The target was LivF, the high-affinity branched-chain amino acid transport ATP-binding protein from Pseudomonadota.

Target sequence: MSAQPVVQVEDLDVYYGTSQILFGVGLSVRQGETMALLGRNGAGKSTTMKAIMGLAPARRGKVTLRGRQVSGMKPHHIARAGLGFVPEDRQIFPEHTVEDNLVIGQKKGPDGEDEWSIRRVYDVFPLLEPLRNRIAGRLSGGEQQMLAIARTLMGNPALLLLDEPSEGLAPIIVQRIGELLRQLRGTGATVLIAEQNMHFCLGLASHATVIDKGQIVYTSSIEELKANDNIRQRYLAL

Starting binder sequence: SNGFSFEENIEIMKKIVEEYKDVLKEPNSLEEAVKLVAFLMRKAGVPEEELTEELKEEMRKELKKLD

The predicted pose of the binder on its target:
């Protein structure tokens, strides 16, 4: 019985003004799964993420989160339904300490979940604990990214959305973020990651959905995608 | 010594609610949001004893204005 995704996107059409950006986009992410949404820049990754968040106008289609339709809701209602979003720009509170940022993010999950404590965050993200009293604006970019993910987890999300979490980071920092996300996967978290580069998602994602020109062109396990030269060369050529 | 008047605390509270409005909309209950405002006021230097039930009622009024 595998018919219970945490998020399901069905036939999603999105316009900006008169320009159609998404054309019948569909995808789903199952409990405990890490799904990679892969594609080149301009393929529709960020628009798909924004549509799930309630930030992009959807003319048609449906987004369901934990069995509840969230398409058409205001963004903060979708967040209350269990959506945790980690934007590319991180959105930390730079004048507060690391630990204060975690407290600011703290809320119960959609069914009253209260499983993410500050202690658990430090157990999963041990590099943050020595920094707990550091002003967040003085963290490195990689440390800020880690804090942004951790702060979002404090809200006990049912689904974690990551929009190009590796963008703009040095290779060693990208490696550290990848390792952190693998540790997060080990907790049973459900994650959707938008990325350009399949290599970052190897060993992290179990499945991949490839988007091109606003259309889903391929969905498979990450291993099947790795073996599909035609799809990789045609749509991911990086 | 380090305290603020009730009127000053109202102004501090209103600035906090405006500055943090996006995150203050996310809690599932008004009381979670009140706790977060109180936390932010303490970080801004408001003594715990000044976070009275009267002030918390004003927090509730201000938070209800958010969508």
């Amino acid at each position: 019985m595998s018919a219970q995704p945490v998020v399901q996107v069905e036939d999603l059409d999105v316009y900006y003004g008169t320009s159609q950006i998404l054309f019948g986009v569909g995808l789903s992410v199952r409990q405990g799964e890490t799904m990679a949404l892969l594609g080149r820049n301009g393929a529709g990754k960020s628009t798909t993420m924004k549509a799930i968040m309630g930030l992009a106008p959807a003319r048609r289609g449906k987004v369901t989160l934990r069995g509840r339709q969230v398409s058409g809701m205001k963004p903060h209602h979708i967040a209350r339904a269990g959506l945790g979003f980690v934007p590319e720009d991180r959105q930390i509170f730079p004048e507060h300490t690391v630990e204060d940022n975690l407290v600011i993010g703290q809320k119960k999950g959609p069914d009253g979940e209260d499983e993410w404590s500050i202690r658990r965050v430090y157990d999963v993200f041990p590099l943050l604990e020595p920094l707990r009293n550091r002003i967040a604006g003085r963290l490195s970019g990689g440390e800020q990214q880690m804090l942004a993910i951790a702060r979002t987890l404090m809200g006990n999300p049912a689904l974690l959305l990551l929009d190009e979490p590796s963008e703009g980071l040095a290779p060693i920092i990208v490696q550290r973020i990848g390792e952190l996300l693998r540790q997060l996967r080990g907790t049973g978290a459900t994650v959707l990651i938008a990325e350009q580069n399949m290599h970052f998602c190897l060993g992290l994602a179990s499945h991949a959905t490839v988007i091109d020109k606003g259309q889903i062109v391929y969905t498979s396990s990450i291993e099947e995608l790795k073996a599909n030269d035609n799809i990789r060369q045609r749509y991911l050529a990086l | 010594s380090n305290g603020f008047s009730f009127e000053e605390n109202i102004e501090i509270m209103k600035k906090i609610v405006e500055e943090y409005k996006d995150v203050l909309k996310e809690p599932n209950s008004l009381e979670e949001a009140v706790k977060l405002v109180a936390f932010l006021m303490r970080k801004a230097g408001v003594p715990e004893e000044e976070l009275t039930e009267e002030l918390k009622e004003e927090m509730r009024k201000e938070l209800k204005k958010l969508d």

None of these binders was made or tested; all structures and binding effects were computed.

## Step 1: Glu26→Phe and Leu40→Asp

Glu26, in the binder's first helix, lay against target Ala79 and Lys107, while Leu40, in the second, rested on target Ile104. With both substitutions, binding was expected to drop far below that of the starting design, which remained the running best. The variant could not be placed reliably on the target. A charge facing hydrophobic Ile104 was a plausible cause, though Phe26 may have contributed.

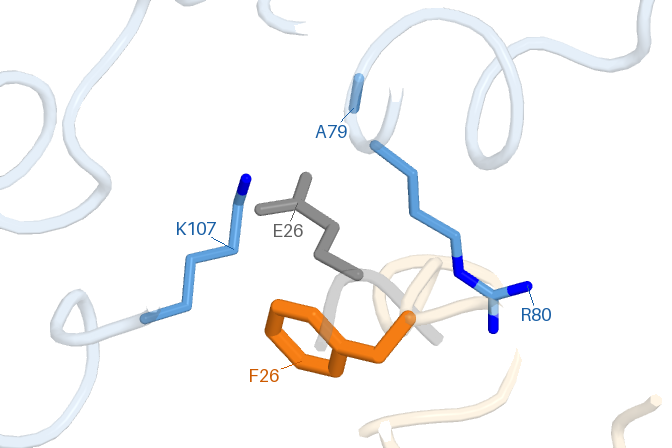
Glu26→Phe laid onto the earlier pose near target Ala79, Arg80 and Lys107, with the old side chain gray, the new one orange and target residues blue. Dashes in these pictures mark polar contacts in a single prediction; the text follows the consensus of the predictions, so the two can differ.

## Step 2: Lys25→Leu and Pro27→Arg

Binder Lys25 leaned on target His76, and both it and the loop residue Pro27 hydrogen-bonded through their backbones to target Arg80. The variant was predicted to bind better, and it became the running best. Those contacts survived, and Arg27 also lay along target Lys107 and hydrogen-bonded to the Ile104 backbone. Binder Glu26 shifted from Lys107 to His76, while Asn28 left Arg80 and Glu32 left the target's Lys108 backbone. Arginine's reach and hydrogen-bond donors, which proline lacks, may have helped.

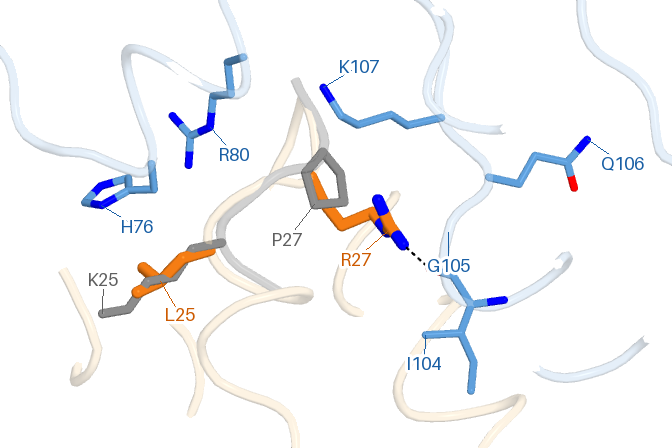
Pro27→Arg and Lys25→Leu with target His76, Arg80, Ile104 and Lys107.

## Step 3: Tyr20→Leu and Glu26→Asn

Tyr20, in the binder's first helix, sat on target Phe93 and hydrogen-bonded to Glu95 and His96; binder Glu26 touched target His76 and Ala79. These substitutions hurt predicted binding and were dropped. Leu20 met target Phe93 and Ile104 but had no hydroxyl for hydrogen bonding, and the shorter Asn26 only grazed the target. Either loss could have been responsible.

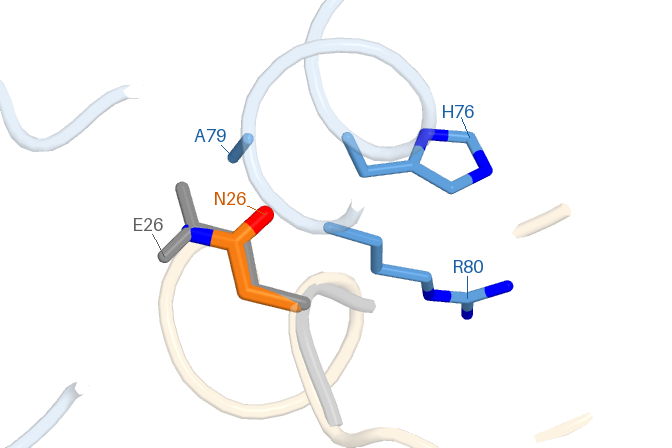
Glu26→Asn with target His76, Ala79 and Arg80.

## Step 4: Leu25→Lys and Leu36→Ala

Binder Leu25 contacted target His76 and Arg80, and Leu36, in the second helix, covered target Ile104. Given these substitutions, the variant was expected to fall short of the running best and was set aside. Lys25 kept the same partners, but Ala36 lost steady contact. New hydrogen bonds from the binder's loop to the target's Gln106 and Gly109 backbones apparently could not offset the lost hydrophobic packing.

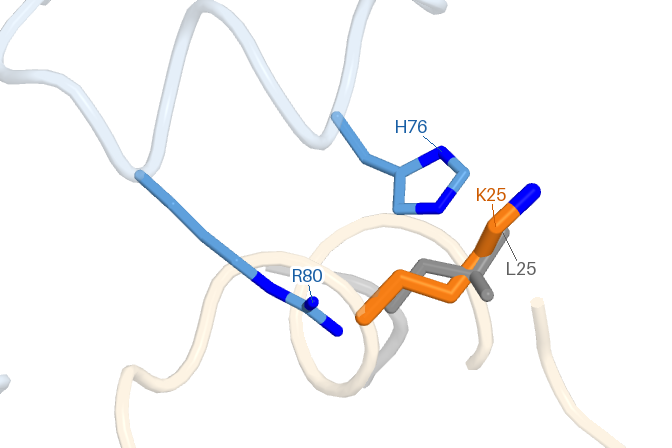
Leu25→Lys with target His76 and Arg80.

## Step 5: Leu25→Lys and Arg27→His

Binder Leu25 touched target His76 and Arg80, and Arg27 engaged target Arg80, Ile104 and Lys107. Binding was expected to stay about level, and the running best was retained. Lys25 preserved its contacts, while His27 lost only the Ile104 hydrogen bond. Salt bridges from binder Glu26 to target Lys107 and from binder Asp67 to target Arg80 may have compensated. This variant differed from the start only at position 27, suggesting that replacing proline mattered more in step 2 than adding leucine.

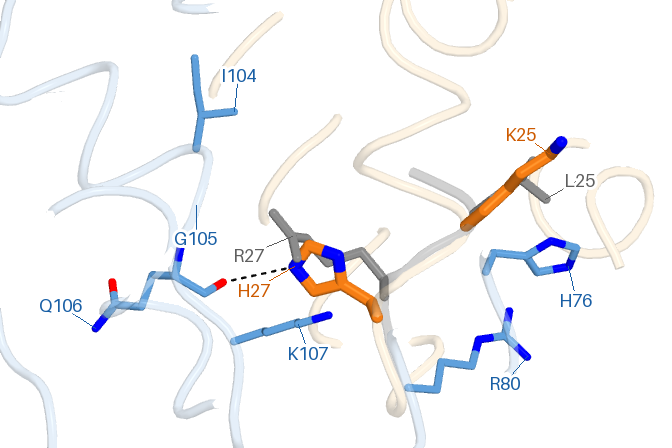
Arg27→His and Leu25→Lys with target His76, Arg80, Ile104 and Lys107.

## Step 6: Tyr20→Phe and Val23→Leu

Binder Tyr20 contacted target Phe93, Glu95 and His96, and Val23, a turn further along, touched target Phe93 and Ile104. The variant was predicted to bind worse and was not kept. Both new residues met only Phe93. The missing tyrosine hydroxyl offered a likely explanation, although the bulkier Leu23 might also have fitted poorly.

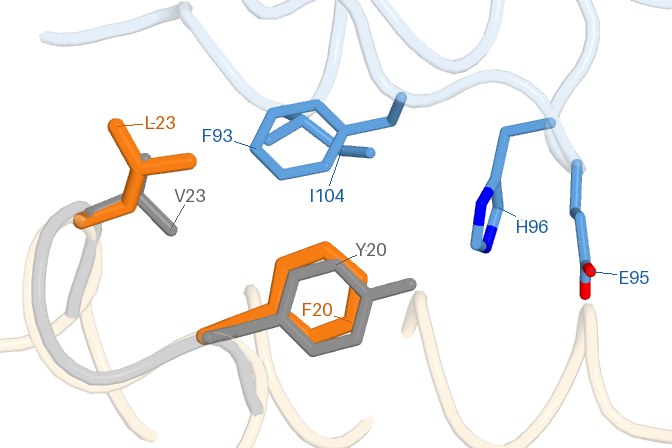
Tyr20→Phe and Val23→Leu with target Phe93, Glu95, His96 and Ile104.

## Step 7: Glu26→Gln and Arg27→Tyr

Binder Glu26 rested on target His76 and Ala79, while Arg27 reached target Arg80, Ile104 and Lys107. The pair lowered predicted binding and was discarded. Gln26 traded His76 for Lys107. Tyr27 hydrogen-bonded to the target's Ile104 and Gln106 backbones but lost the bond to Arg80, and binder Asn28 lost its bond to the target's Lys108 backbone. The rearranged loop, or the removal of an acid from a basic patch, may have been the cost.

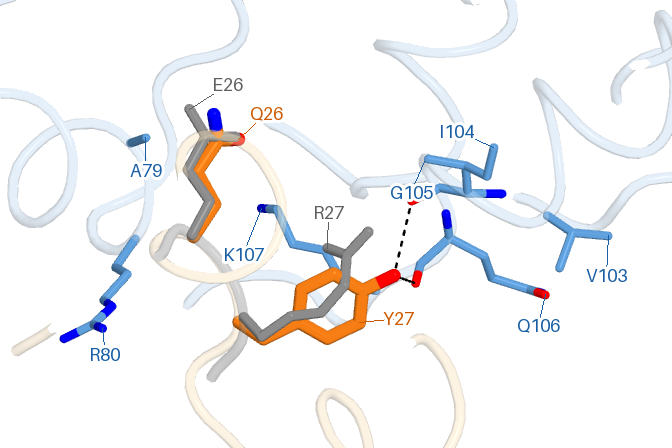
Arg27→Tyr and Glu26→Gln with target Ala79, Arg80, Ile104, Gln106 and Lys107.

## Step 8: Lys43→Gln and Asp67→Glu

Lys43, in the binder's second helix, lay against target His96 and formed a salt bridge with Asp100; the binder's terminal Asp67 merely brushed target His76. The variant was expected to trail the running best and went no further. Neutral Gln43 hardly reached its partners, while Glu67 gained a salt bridge to target Arg80. An ion pair at the chain's end seemed a poor replacement for the one on the helix.

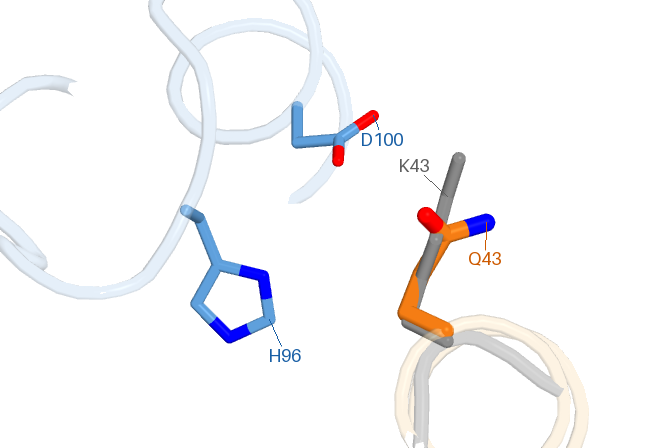
Lys43→Gln with target His96 and Asp100.

## Step 9: Leu25→Lys and Asp67→Leu

Binder Leu25 contacted target His76 and Arg80, and Asp67 lay at the fringe of His76. With these substitutions, binding was expected to decrease, so the running best stood. Lys25 held the same contacts and Leu67 just skimmed Arg80. The contacts explained little, though both changes made the binder less negative beside a basic patch.

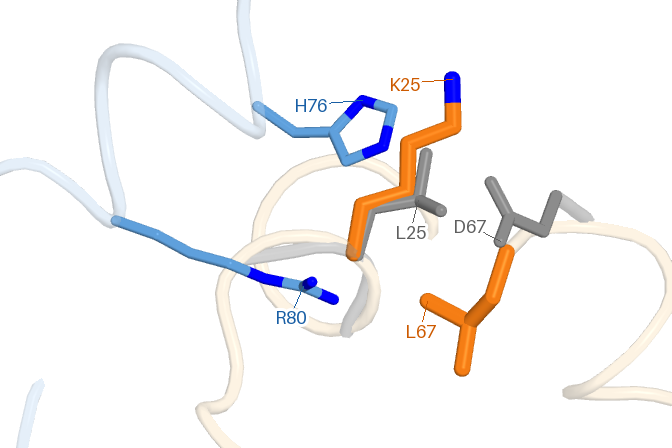
Leu25→Lys and Asp67→Leu with target His76 and Arg80.

## Step 10: Phe39→Glu and Lys43→Asn

Phe39, in the binder's second helix, covered target Asp100 and Val103, and binder Lys43 paired with the same aspartate. The variant was predicted to bind far worse and was dropped. No dependable binding pose emerged. Together the substitutions removed an aromatic surface and a positive charge and put an acid near Asp100, likely causing repulsion.

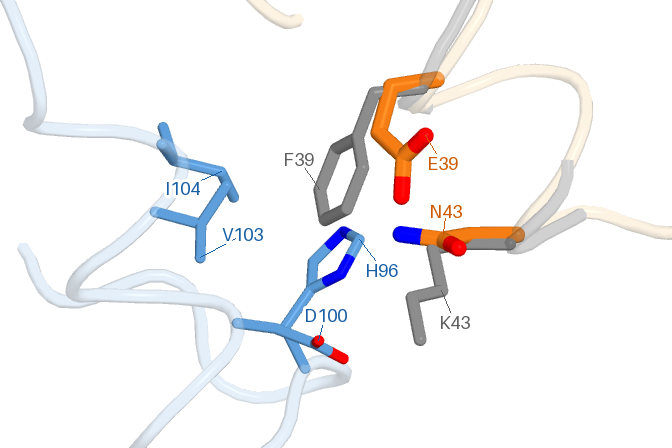
Lys43→Asn and Phe39→Glu with target His96, Asp100, Val103 and Ile104.

## Step 11: Ser29→Thr and Pro47→Lys

Ser29 and Pro47 lay in binder loops, neither in steady contact with the target. The substitutions helped predicted binding, and this variant became the running best. Thr29 and Lys47 also stayed clear of the target, so their contacts did not explain the gain. An effect on the binder's own shape was possible.

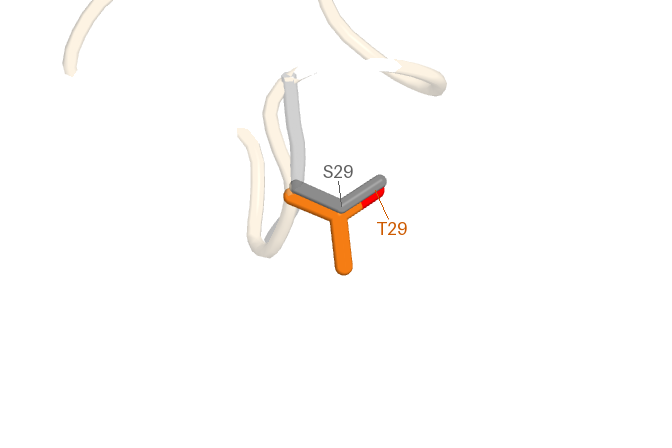
Ser29→Thr, with no target residue close enough to be drawn.

## Step 12: Leu25→Trp and Glu26→Leu

Binder Leu25 touched target His76 and Arg80, and Glu26 touched target His76 and Ala79. The variant was expected to fall far short of the running best and was not kept. Trp25 retained both partners, and Leu26 moved from His76 to Lys107. Contacts alone did not account for so large a drop, but a bulky ring and the loss of the acid may have suited this polar, basic surface poorly.

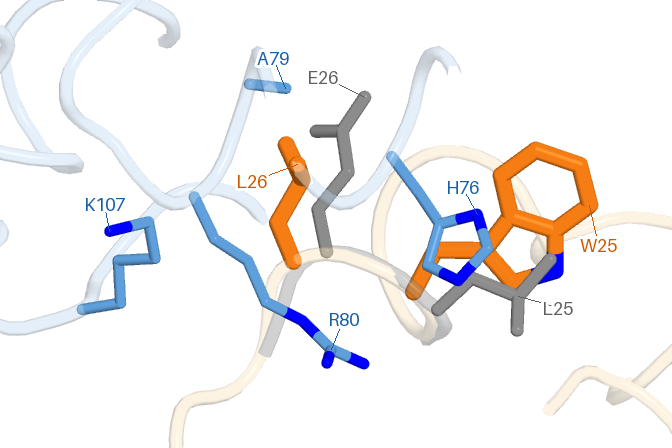
Glu26→Leu and Leu25→Trp with target His76, Ala79, Arg80 and Lys107.

## Step 13: Glu19→Arg and Phe39→Pro

Glu19, in the binder's first helix, sat near the like-charged target Glu95, while binder Phe39 covered target Asp100 and Val103. Binding was expected to decrease relative to the running best, which stayed in place. Arg19 formed a salt bridge with Glu95 and touched target Phe93. Pro39, however, lost steady contact, and binder Lys43 packed less closely against Asp100. Losing the ring and putting proline in a helix probably outweighed any benefit from the charge reversal.

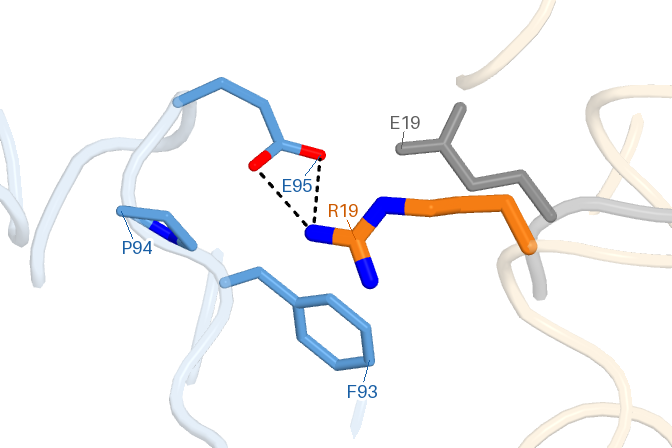
Glu19→Arg with target Phe93, Pro94 and Glu95.

## Step 14: Asn28→Gly and Phe39→Ala

The binder's loop residue Asn28 hydrogen-bonded to the target's Lys108 backbone, and binder Phe39 rested on target Asp100 and Val103. The variant was predicted to bind much more weakly and was discarded. Neither small replacement held on to the target. This again suggested a need for bulk at position 39, though glycine may also have loosened the loop.

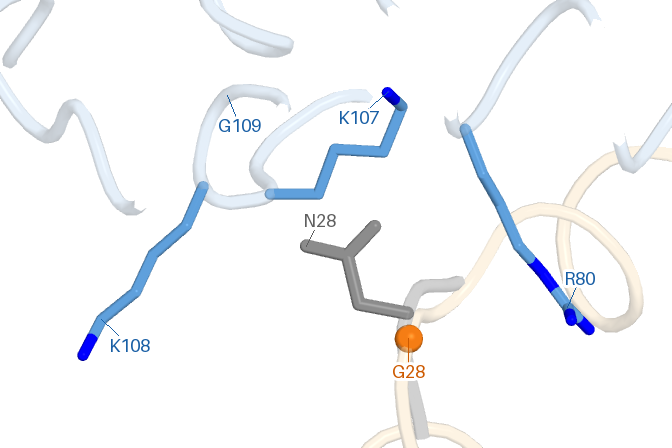
Asn28→Gly with target Arg80, Lys107, Lys108 and Gly109.

## Step 15: Glu26→Asp and Lys43→Leu

Binder Glu26 touched target His76 and Ala79, and Lys43 contacted target His96 and Asp100. These substitutions hurt predicted binding and were not carried forward. Asp26 swapped its packing for a backbone hydrogen bond to target Lys107, whose positive charge now lay near binder Arg27. Leu43 still touched both partners but could form no salt bridge. Reach at position 26 and charge at position 43 may both have mattered.

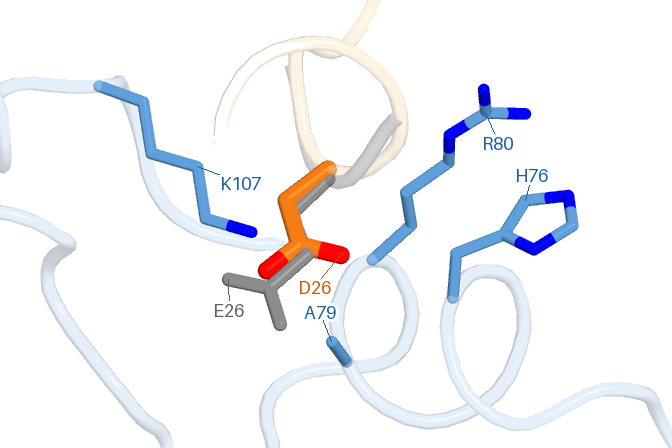
Glu26→Asp with target His76, Ala79, Arg80 and Lys107.

## Step 16: Tyr20→Pro and Val23→Lys

Binder Tyr20 and Val23 both sat on target Phe93, with the tyrosine also bonded to Glu95 and His96. The variant was expected to lag far behind the running best and was dropped. Its position on the target was uncertain. Proline likely disrupted the first helix, and lysine brought a charge to a hydrophobic contact.

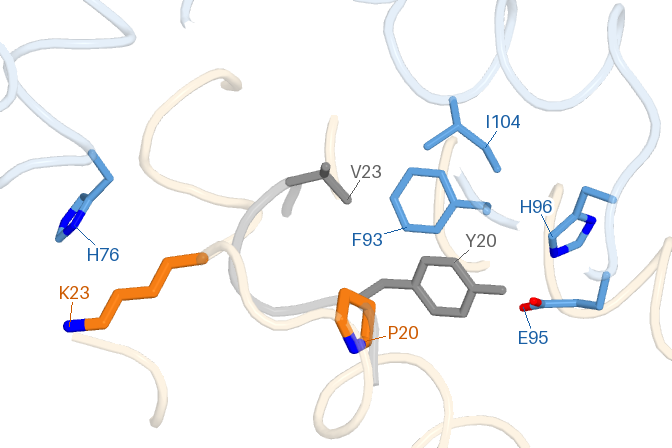
Tyr20→Pro and Val23→Lys laid onto the earlier pose near target Phe93, Glu95, His96 and Ile104.

## Step 17: Leu25→Lys and Leu36→Ala

The substitutions from step 4 were applied to the newer running best, where binder Leu25 still met target His76 and Arg80, and Leu36 met Ile104. Binding was expected to decrease sharply, and the variant was set aside. Lys25 again kept its contacts, while Ala36 lost Ile104. Since Lys25 had been tolerated in step 5, alanine was the likelier cause, though the contacts did not show why the drop was larger here.

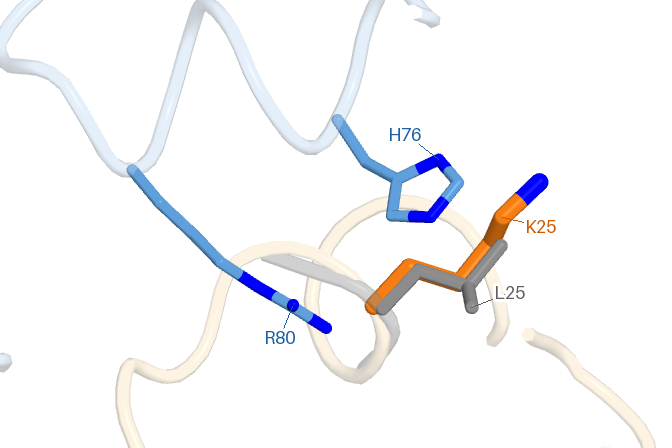
Leu25→Lys with target His76 and Arg80.

## Step 18: Tyr20→Leu and Glu26→Gln

Binder Tyr20 engaged target Phe93, Glu95 and His96, and Glu26 lay on target His76 and Ala79. The variant was predicted to bind less well, leaving the running best unchanged. Gln26 kept both contacts without the charge. Leu20 met target Phe93 and Ile104, and binder Lys43 slipped off target His96. As in steps 3 and 6, extra or retained hydrophobic contact seemed unable to replace tyrosine's hydrogen bonds, though position 20 was never changed alone.

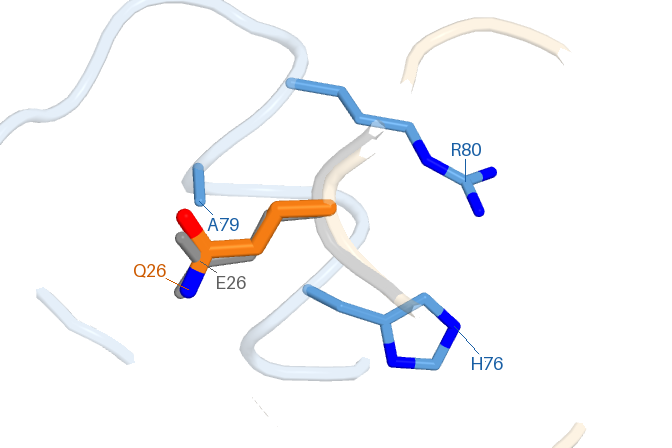
Glu26→Gln with target His76, Ala79 and Arg80.

## The final design and what the target favored

The best design came from step 11 and carried Lys25→Leu, Pro27→Arg, Ser29→Thr and Pro47→Lys. It was predicted to bind far better than the start, with a confidently modelled interface.

Final binder sequence: SNGFSFEENIEIMKKIVEEYKDVLLERNTLEEAVKLVAFLMRKAGVKEEELTEELKEEMRKELKKLD

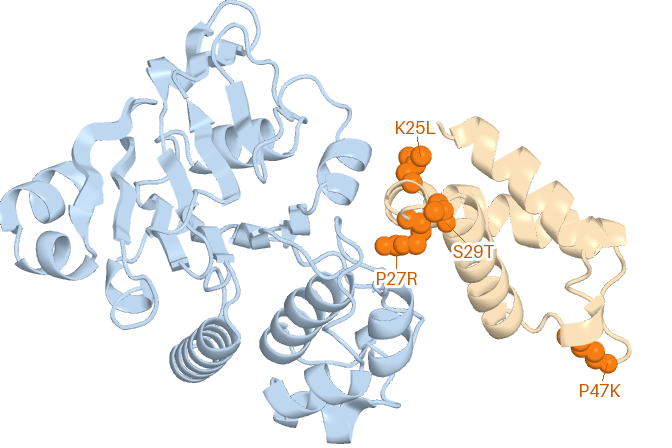
The final complex, with the target pale blue, the binder pale orange and the side chains that differ from the start as orange spheres.

Substitutions came in pairs, so individual preferences remained inferences. The predictions favored hydrophobic cover for target Phe93, Val103 and Ile104, supplied by binder Tyr20, Val23, Leu36, Phe39 and Leu40. Beside that patch, they favored a hydroxyl at binder position 20 for target Glu95 and His96, and a long positive side chain at position 43 for target Asp100.

Around target His76, Arg80 and Lys107, the predictions favored glutamate at binder position 26, arginine or histidine at 27, and backbone hydrogen bonds from positions 25 and 27 to Arg80. Leucine was a reasonable choice at 25, as was asparagine at 28 for the target's Lys108 backbone. They disfavored variants that shrank or charged the hydrophobic residues, put proline in the contacting helices, or replaced Tyr20, Glu26 or Lys43.